The target is an acetyltransferase.

Target sequence: MSDPIAIRSLNGVQTAALADALAEILIDCVEGGASVGFMQALTRKVAQDFWHGVAGSVARGERTLLIAQDPAGTVQGTVQLITSMPPNQPHRADIAKMLVHRRARRQGVAGRLLASAEQAAREQGKSMLVLDTETGGQAERLYARHGWIRVGEIPNYALKPDGRPCATSYFYKLL

Starting minibinder: MKTKSEALEELKKKFLEAANALMDLVEEYEESGVLSEEEAEELFRFLMDVQAEFMEVYFRLKAQ

This is the structural model for those sequences.
């Protein structure tokens, strides 16, 4: 059987058109406890507004949005490559908002999204990637297994959706 | 035969490949129940720390 999940980039119009599907993924991740910038009171409207903001950012060329999509057209995951960097950092980009719906876990979706984001970064002339993720979360192992180097953690960095504080771990990867 | 830069790149490649293989095994043993979640986390943290230390040495030697 061929791989049922495809990774693709979206332009701003496509991102806006999929804002509802992307909102579902964000809500699922926050509901599962992911510290991704939102609290447990996240509403569908707020999630949709976030993705419309991302759509605008994509349209301005500030980031690349990748999605994992099955043959039926269902979006199962997403990741952002943020490329609008200060002028002294033209070689650098950030990876952010790696989100995979619980229904698509354990299928290697996050790893494929990550590899595709790294390849997109290479194609855009980036040679240094940075990300941060909740200390002690499952994503740390994903990044380490994909050759990302953990450089440290910052305590009390953010809140989990239920209000408990959490640390973040910073990782980099040379391309 | 090889330059220092080429040797360091080869060492980096081999080191990271080995670390990734060990992390894959740790995950496999956790999933099968041979290792507990706490034991697997300890090994992942150790492997991540060793990767970071290797890269510090790599950059120091590369800069010389």
């Amino acid at each position: 059987m061929s791989d049922p999940i495809a990774i693709r980039s979206l332009n701003g119009v496509q991102t806006a058109a999929l804002a509802d599907a992307l909102a579902e993924i964000l809500i699922d991740c926050v509901e599962g406890g992911a510290s991704v910038g939102f609290m447990q009171a996240l509403t569908r409207k707020v999630a949709q507004d976030f993705w419309h903001g991302v759509a605008g950012s994509v349209a301005r060329g500030e980031r690349t949005l990748l999605i994992a999509q099955d043959p039926a057209g269902t979006v199962q995951g997403t990741v952002q490559l943020i490329t609008s960097m200060p002028p002294n950092q033209p070689h650098r980009a950030d990876i952010a908002k790696m989100l995979v719906h619980r229904r698509a876990r354990r299928q290697g979706v996050a790893g494929r999204l990550l590899a595709s984001a790294e390849q997109a970064a290479r194609e855009q002339g980036k040679s240094m990637l940075v990300l941060d993720t909740e200390t002690g979360g499952q994503a740390e192992r994903l990044y380490a297994r994909h050759g990302w180097i953990r450089v440290g953690e910052i305590p009390n960095y953010a809140l989990k959706p239920d209000g408990r504080p959490c640390a973040t771990s910073y990782f980099y990867k040379l391309l | 035969m090889k330059t220092k830069s080429e040797a360091l790149e080869e060492l980096k490649k081999k080191f990271l490949e080995a670390a990734n293989a060990l992390m894959d095994l740790v995950e496999e043993y956790e999933e099968s129940g041979v290792l507990s979640e706490e034991e697997a986390e300890e090994l992942f943290r150790f492997l991540m720390d060793v990767q970071a230390e290797f890269m510090e040495v790599y950059f120091r030697l590369k800069a010389q």

All the structures and binding effects described here come from computation rather than measurement.

## Trial 1: Position 52

Q: What does Ala52→Met do in the binder's second helix?

A: Predicted binding is essentially unchanged, so the parent (the best design so far) remains the starting sequence. Alanine only grazes the target's Ile149 and Arg150. The longer methionine reaches target Val151, but that hydrophobic contact appears to add little.

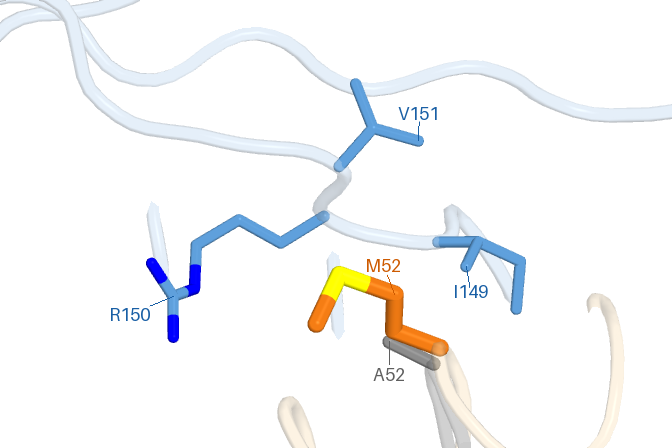
Ala52→Met beside target Ile149, Arg150 and Val151, with the old side chain gray, the new one orange and target residues blue. Each close-up shows one of several predicted models, with close polar atoms joined by dashes; the text goes by what most predictions agree on, which may be fewer bonds.

## Trial 2: Positions 41 and 52

Q: How does Glu41→Asp fare together with Ala52→Arg?

A: The pair is predicted to boost binding and becomes the parent. The shorter Asp41 keeps the salt bridge to target Arg141 without crowding the like-charged target Glu140, while Arg52 rests against target Val151. Relief of repulsion is a plausible explanation, though neither mutation is tested alone.

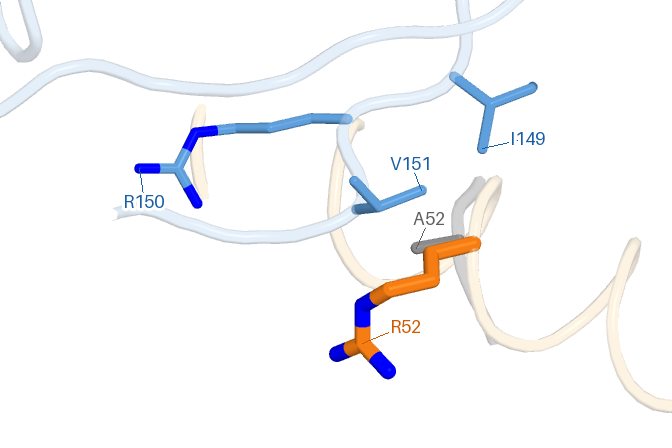
Ala52→Arg with target Ile149, Arg150 and Val151.

## Trial 3: Position 40

Q: What happens with Ala40→Tyr, in the second helix?

A: This mutation is predicted to diminish binding and is dropped. Alanine hardly reaches target Arg141, whereas tyrosine lies against it and forms a hydrogen bond. However, binder Glu30 loses its salt bridge to that arginine, so the ring may be displacing a more useful partner.

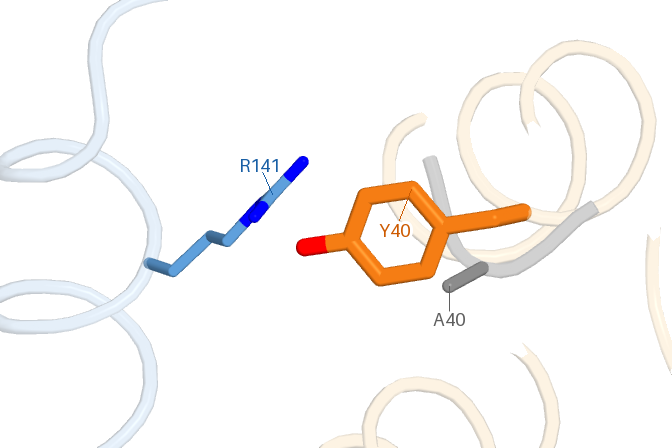
Ala40→Tyr next to target Arg141.

## Trial 4: Position 44

Q: What is the effect of Phe44→Pro, within the same helix?

A: Modelled binding holds about level, and the parent stays. Phenylalanine lies against the target's Arg141 and Arg145; proline touches only Arg141. Proline usually strains a helix, but new contacts, including a hydrogen bond from binder Asn20 to the backbone of target Arg145, may offset the costs.

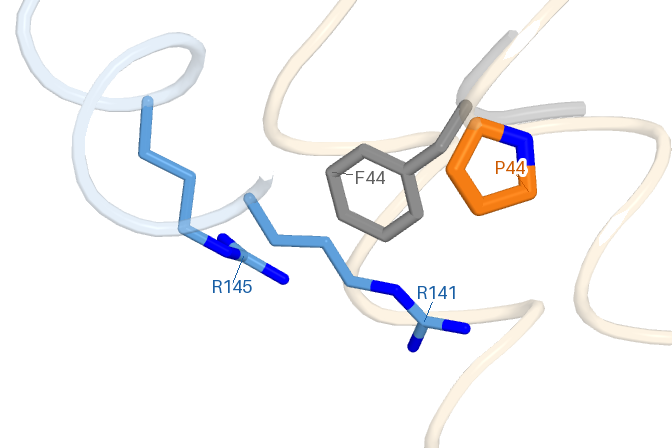
Phe44→Pro with target Arg141 and Arg145.

## Trial 5: Position 52

Q: How does Arg52→His compare with the parent?

A: There is no clear change in predicted binding, so arginine stays. Both side chains sit against target Val151, suggesting that this contact does not depend on arginine's length or full positive charge.

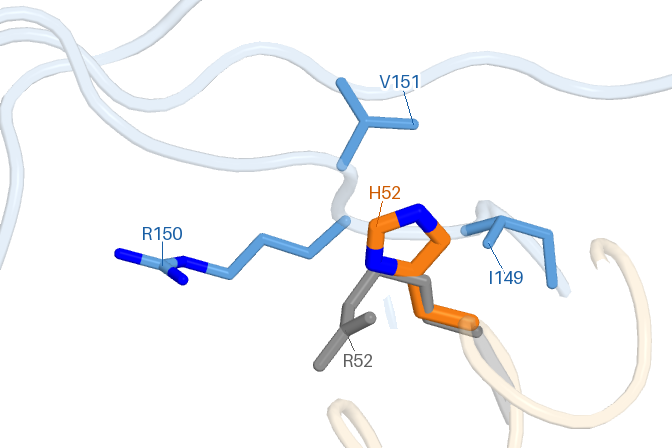
Arg52→His beside target Ile149, Arg150 and Val151.

## Trial 6: Position 44

Q: What does Phe44→His do?

A: Histidine is predicted to diminish binding, and the parent keeps phenylalanine, which leans on the target's Arg141 and Arg145. The variant cannot be placed reliably on the target, so contacts offer no explanation. Since proline is tolerated, losing the phenyl ring is unlikely to be the whole story.

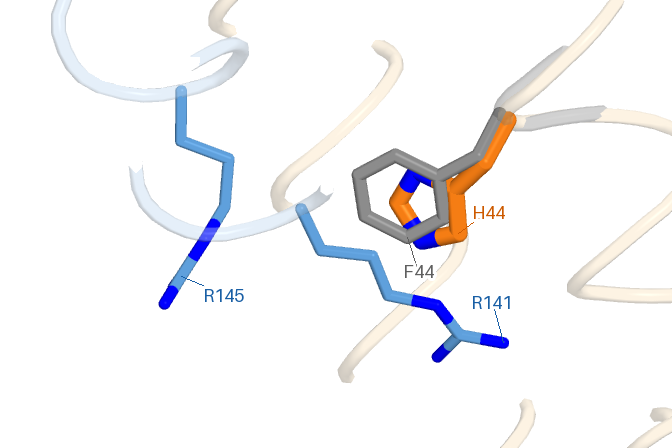
Phe44→His near target Arg141 and Arg145.

## Trial 7: Position 55

Q: What comes of Met55→Tyr, late in the second helix?

A: The swap is predicted to boost binding and is carried forward. Both residues contact Ile149 on a target strand, where a broad ring may fit better. The first helix also shifts its contacts: binder Leu16 meets target Gly147, and binder Asn20 hydrogen-bonds to the backbone of target Arg145, although some packing is lost elsewhere.

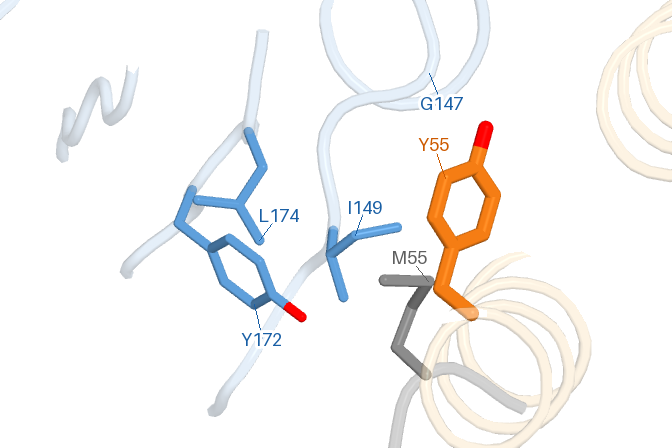
Met55→Tyr with target Gly147, Ile149, Tyr172 and Leu174.

## Trial 8: Position 41

Q: How does the design respond to Asp41→Gln?

A: Glutamine is predicted to boost binding and joins the parent. The salt bridge to target Arg141 becomes a hydrogen bond. With the acidic target Glu140 next door, a neutral amide probably suits this spot because it engages the arginine without bringing another negative charge.

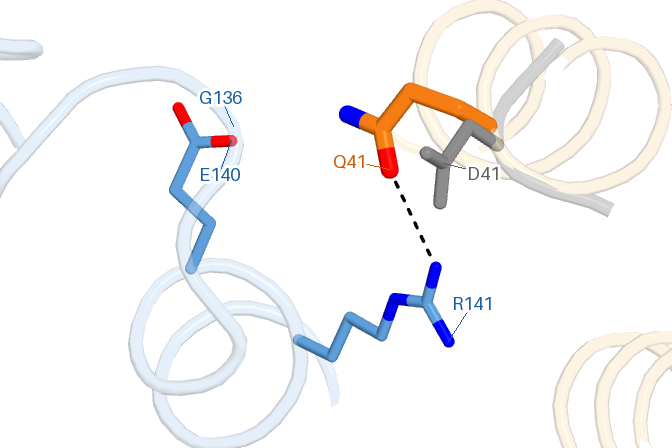
Asp41→Gln among target Gly136, Glu140 and Arg141.

## Trial 9: Position 20

Q: What does Asn20→Lys do in the first helix?

A: It is predicted to diminish binding sharply and is discarded. Asparagine nestles against target Arg145 and hydrogen-bonds to its backbone, while lysine only brushes it. The backbone hydrogen bond from binder Met23 to that arginine also goes, as does binder Leu16's contact with target Gly147. A long, positive side chain seems a poor replacement for a compact amide here.

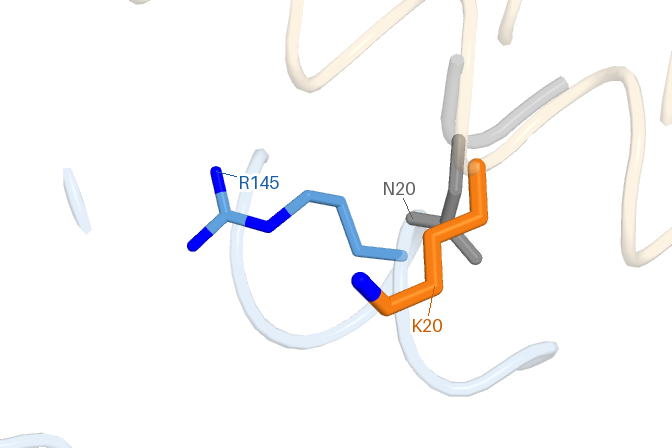
Asn20→Lys beside target Arg145.

## Trial 10: Position 59

Q: What is the result of Phe59→Leu, near the end of the second helix?

A: The result is a predicted boost in binding, and a new parent. Leucine keeps phenylalanine's contact with target Leu174, and binder Tyr55 now also reaches the target's Tyr172 and Leu174. The smaller residue may give that tyrosine room to settle, outweighing a lost hydrogen bond from binder Gln51 to the backbone of target Trp148.

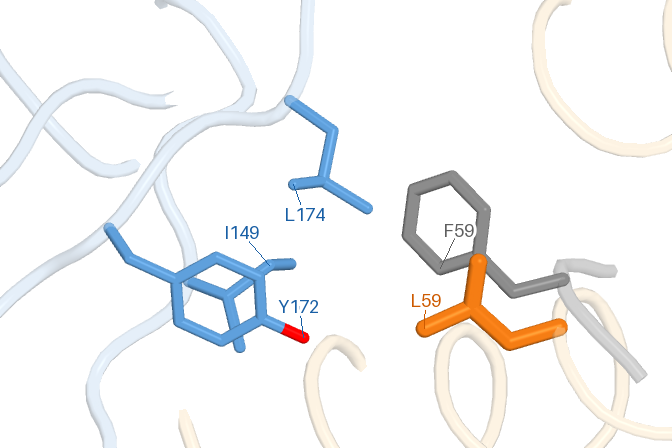
Phe59→Leu with target Ile149, Tyr172 and Leu174.

## Trial 11: Position 27

Q: How does Glu27→Trp fare in the first helix?

A: Tryptophan is predicted to diminish binding, so glutamate stays. The salt bridge to target Arg145 gives way to a glancing contact with target Arg106, and binder Met23 loses its backbone hydrogen bond to Arg145. This basic patch appears to prefer a charged partner to aromatic bulk.

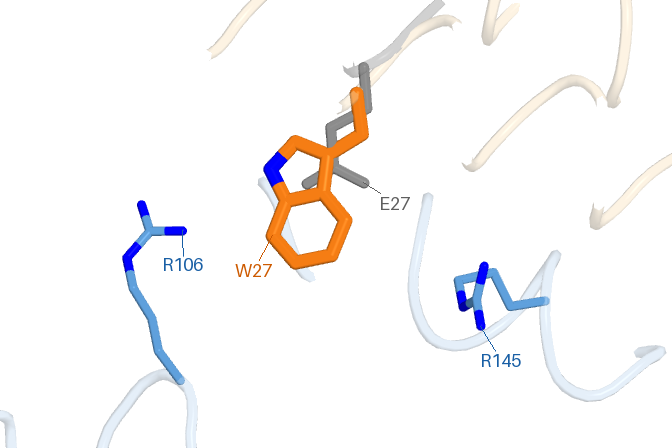
Glu27→Trp with target Arg106 and Arg145.

## Trial 12: Positions 30 and 45

Q: What happens when Glu30→Asp accompanies Arg45→Glu?

A: Together they are predicted to diminish binding greatly, and neither is kept. Asp30 preserves the salt bridge to target Arg141. Arg45 bridges to the target's Glu140 and Glu153 despite sitting near target Arg150; Glu45 pairs with Arg150 instead but faces Glu140's like charge. The charge reversal is a likely culprit, though it is not isolated, and the first helix also loses contacts with target Arg145.

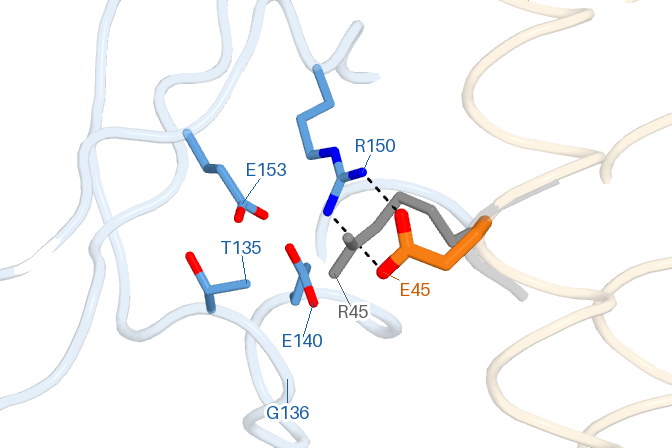
Arg45→Glu among target Thr135, Gly136, Glu140, Arg150 and Glu153.

## Trial 13: Position 55

Q: What does Tyr55→Met do in the current parent?

A: Restoring methionine is predicted to diminish binding steeply, so tyrosine remains. The ring spans the target's Ile149, Tyr172 and Leu174, while methionine reaches only Ile149, and binder Leu16 loses touch with target Gly147. This supports the idea that the hydrophobic patch rewards a broad side chain.

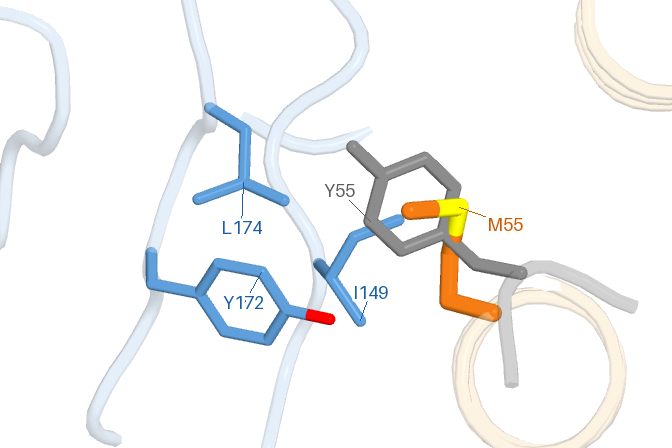
Tyr55→Met against target Ile149, Tyr172 and Leu174.

## Trial 14: Positions 24, 41, 48 and 52

Q: How do Asp24→Glu, Gln41→Tyr, Met48→Arg and Arg52→Glu fare together?

A: The set is predicted to diminish binding severely and is dropped. No dependable pose emerges, so the new contacts are unknown. In the parent, Asp24 pairs with target Arg145, Gln41 hydrogen-bonds to target Arg141, and Arg52 to the backbone of target Val151. Met48 fits among the target's Glu140, Arg141, Ala144 and Arg150, where a positive charge might be awkward, but no single mutation can be blamed.

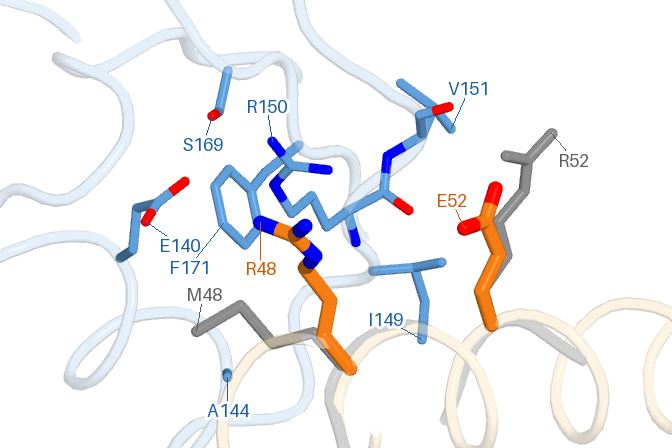
Met48→Arg and Arg52→Glu, laid onto the parent's pose, near target Glu140, Ala144, Arg150, Val151 and Phe171.

## Trial 15: Positions 23, 27, 30 and 31

Q: What about Met23→Val, Glu27→Asp, Glu30→Leu and Glu31→Asp, all in the first helix?

A: This combination is predicted to diminish binding, and the parent stands. Val23 gives up methionine's hold on the target's Ala144 and Arg145, and Asp27 switches its salt bridge from Arg145 to target Arg141. Leu30 loses glutamate's bridge to Arg141, while Asp31 loses a faint contact with target Arg106. A looser grip on the target's helix may explain the drop.

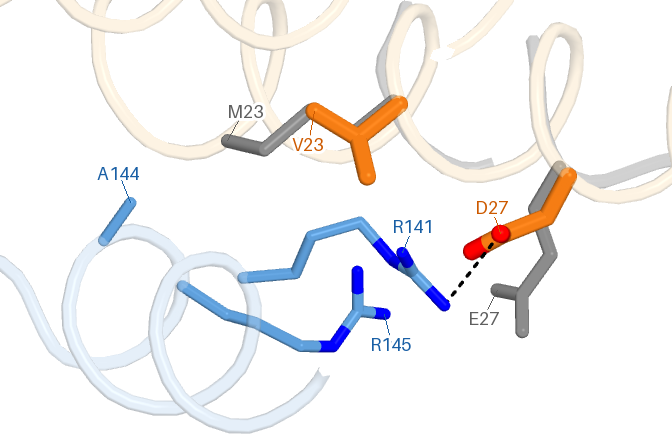
Met23→Val and Glu27→Asp facing target Arg141, Ala144 and Arg145.

## Trial 16: Positions 31, 44, 46 and 50

Q: What comes of combining Glu31→Asp, Phe44→Asp, Phe46→Ala and Val50→Lys?

A: These mutations are predicted to boost binding, and all enter the parent. Asp31 turns a faint contact with target Arg106 into a salt bridge. Asp44 lies against target Arg141, as phenylalanine does, and adds a salt bridge. Positions 46 and 50 make no lasting target contact before or after. Better charge pairing is a reasonable inference, but the credit cannot be divided.

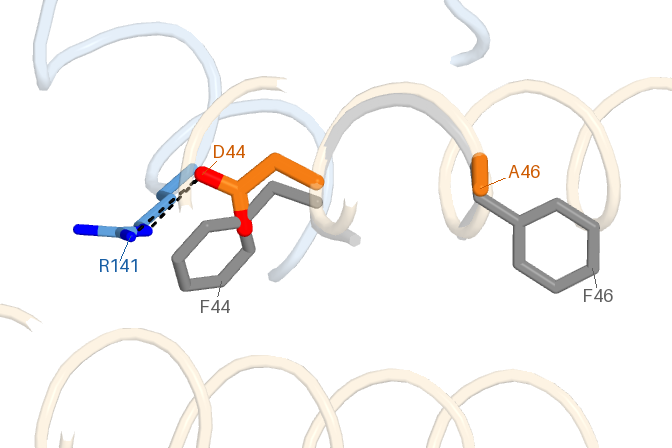
Phe44→Asp and Phe46→Ala, with target Arg141.

## Trial 17: Positions 40 and 59

Q: How does Ala40→Val fare alongside Leu59→His?

A: The two are predicted to diminish binding and are not kept. Valine, like alanine, only skims target Arg141, and histidine still touches target Leu174, though it is a more polar partner than leucine. Binder Met23 and Glu27 stop packing against Arg141, and binder Gln41 loses a hydrogen bond to the backbone of target Gly136. Either mutation could be responsible.

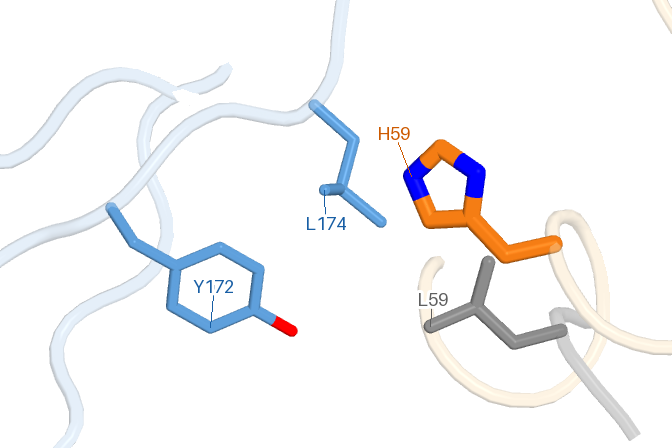
Leu59→His beside target Tyr172 and Leu174.

## The final design

The best design comes from trial 16. It is predicted to bind far better than the start, with a confidently modelled interface, and carries Glu31→Asp, Glu41→Gln, Phe44→Asp, Phe46→Ala, Val50→Lys, Ala52→Arg, Met55→Tyr and Phe59→Leu.

Final sequence: MKTKSEALEELKKKFLEAANALMDLVEEYEDSGVLSEEEAQELDRALMDKQREFYEVYLRLKAQ

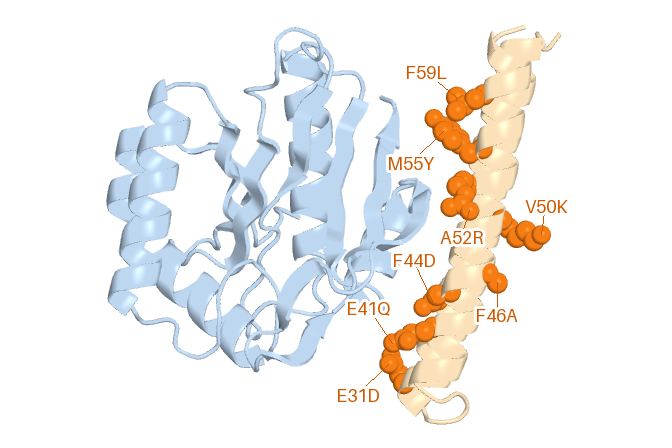
The final complex, with the target pale blue, the binder pale orange and side chains that differ from the start as orange spheres.

## What this target wants

The predictions favor acidic side chains facing the target's Arg106, Arg141 and Arg145, supplied by binder Asp24, Glu27, Glu30, Asp31 and Asp44. Near target Glu140, they favor neutral Gln41 and positive Arg45. Binder Asn20 offers a compact amide to the backbone of target Arg145, while Met23 and Met48 provide flexible packing around target Ala144. Of these positions, 23, 24, 30, 31, 45 and 48 are only varied in combinations, so their preferences are less certain.

On the target's strands, the predictions favor a broad aromatic residue at binder position 55, covering target Ile149, Tyr172 and Leu174, with a modest hydrophobic neighbor such as Leu59. Binder position 52 is more forgiving.

The choices to avoid, according to the models, are lysine at binder position 20, tryptophan at 27, tyrosine at 40, histidine at 44, methionine at 55 and probably an acid at 45.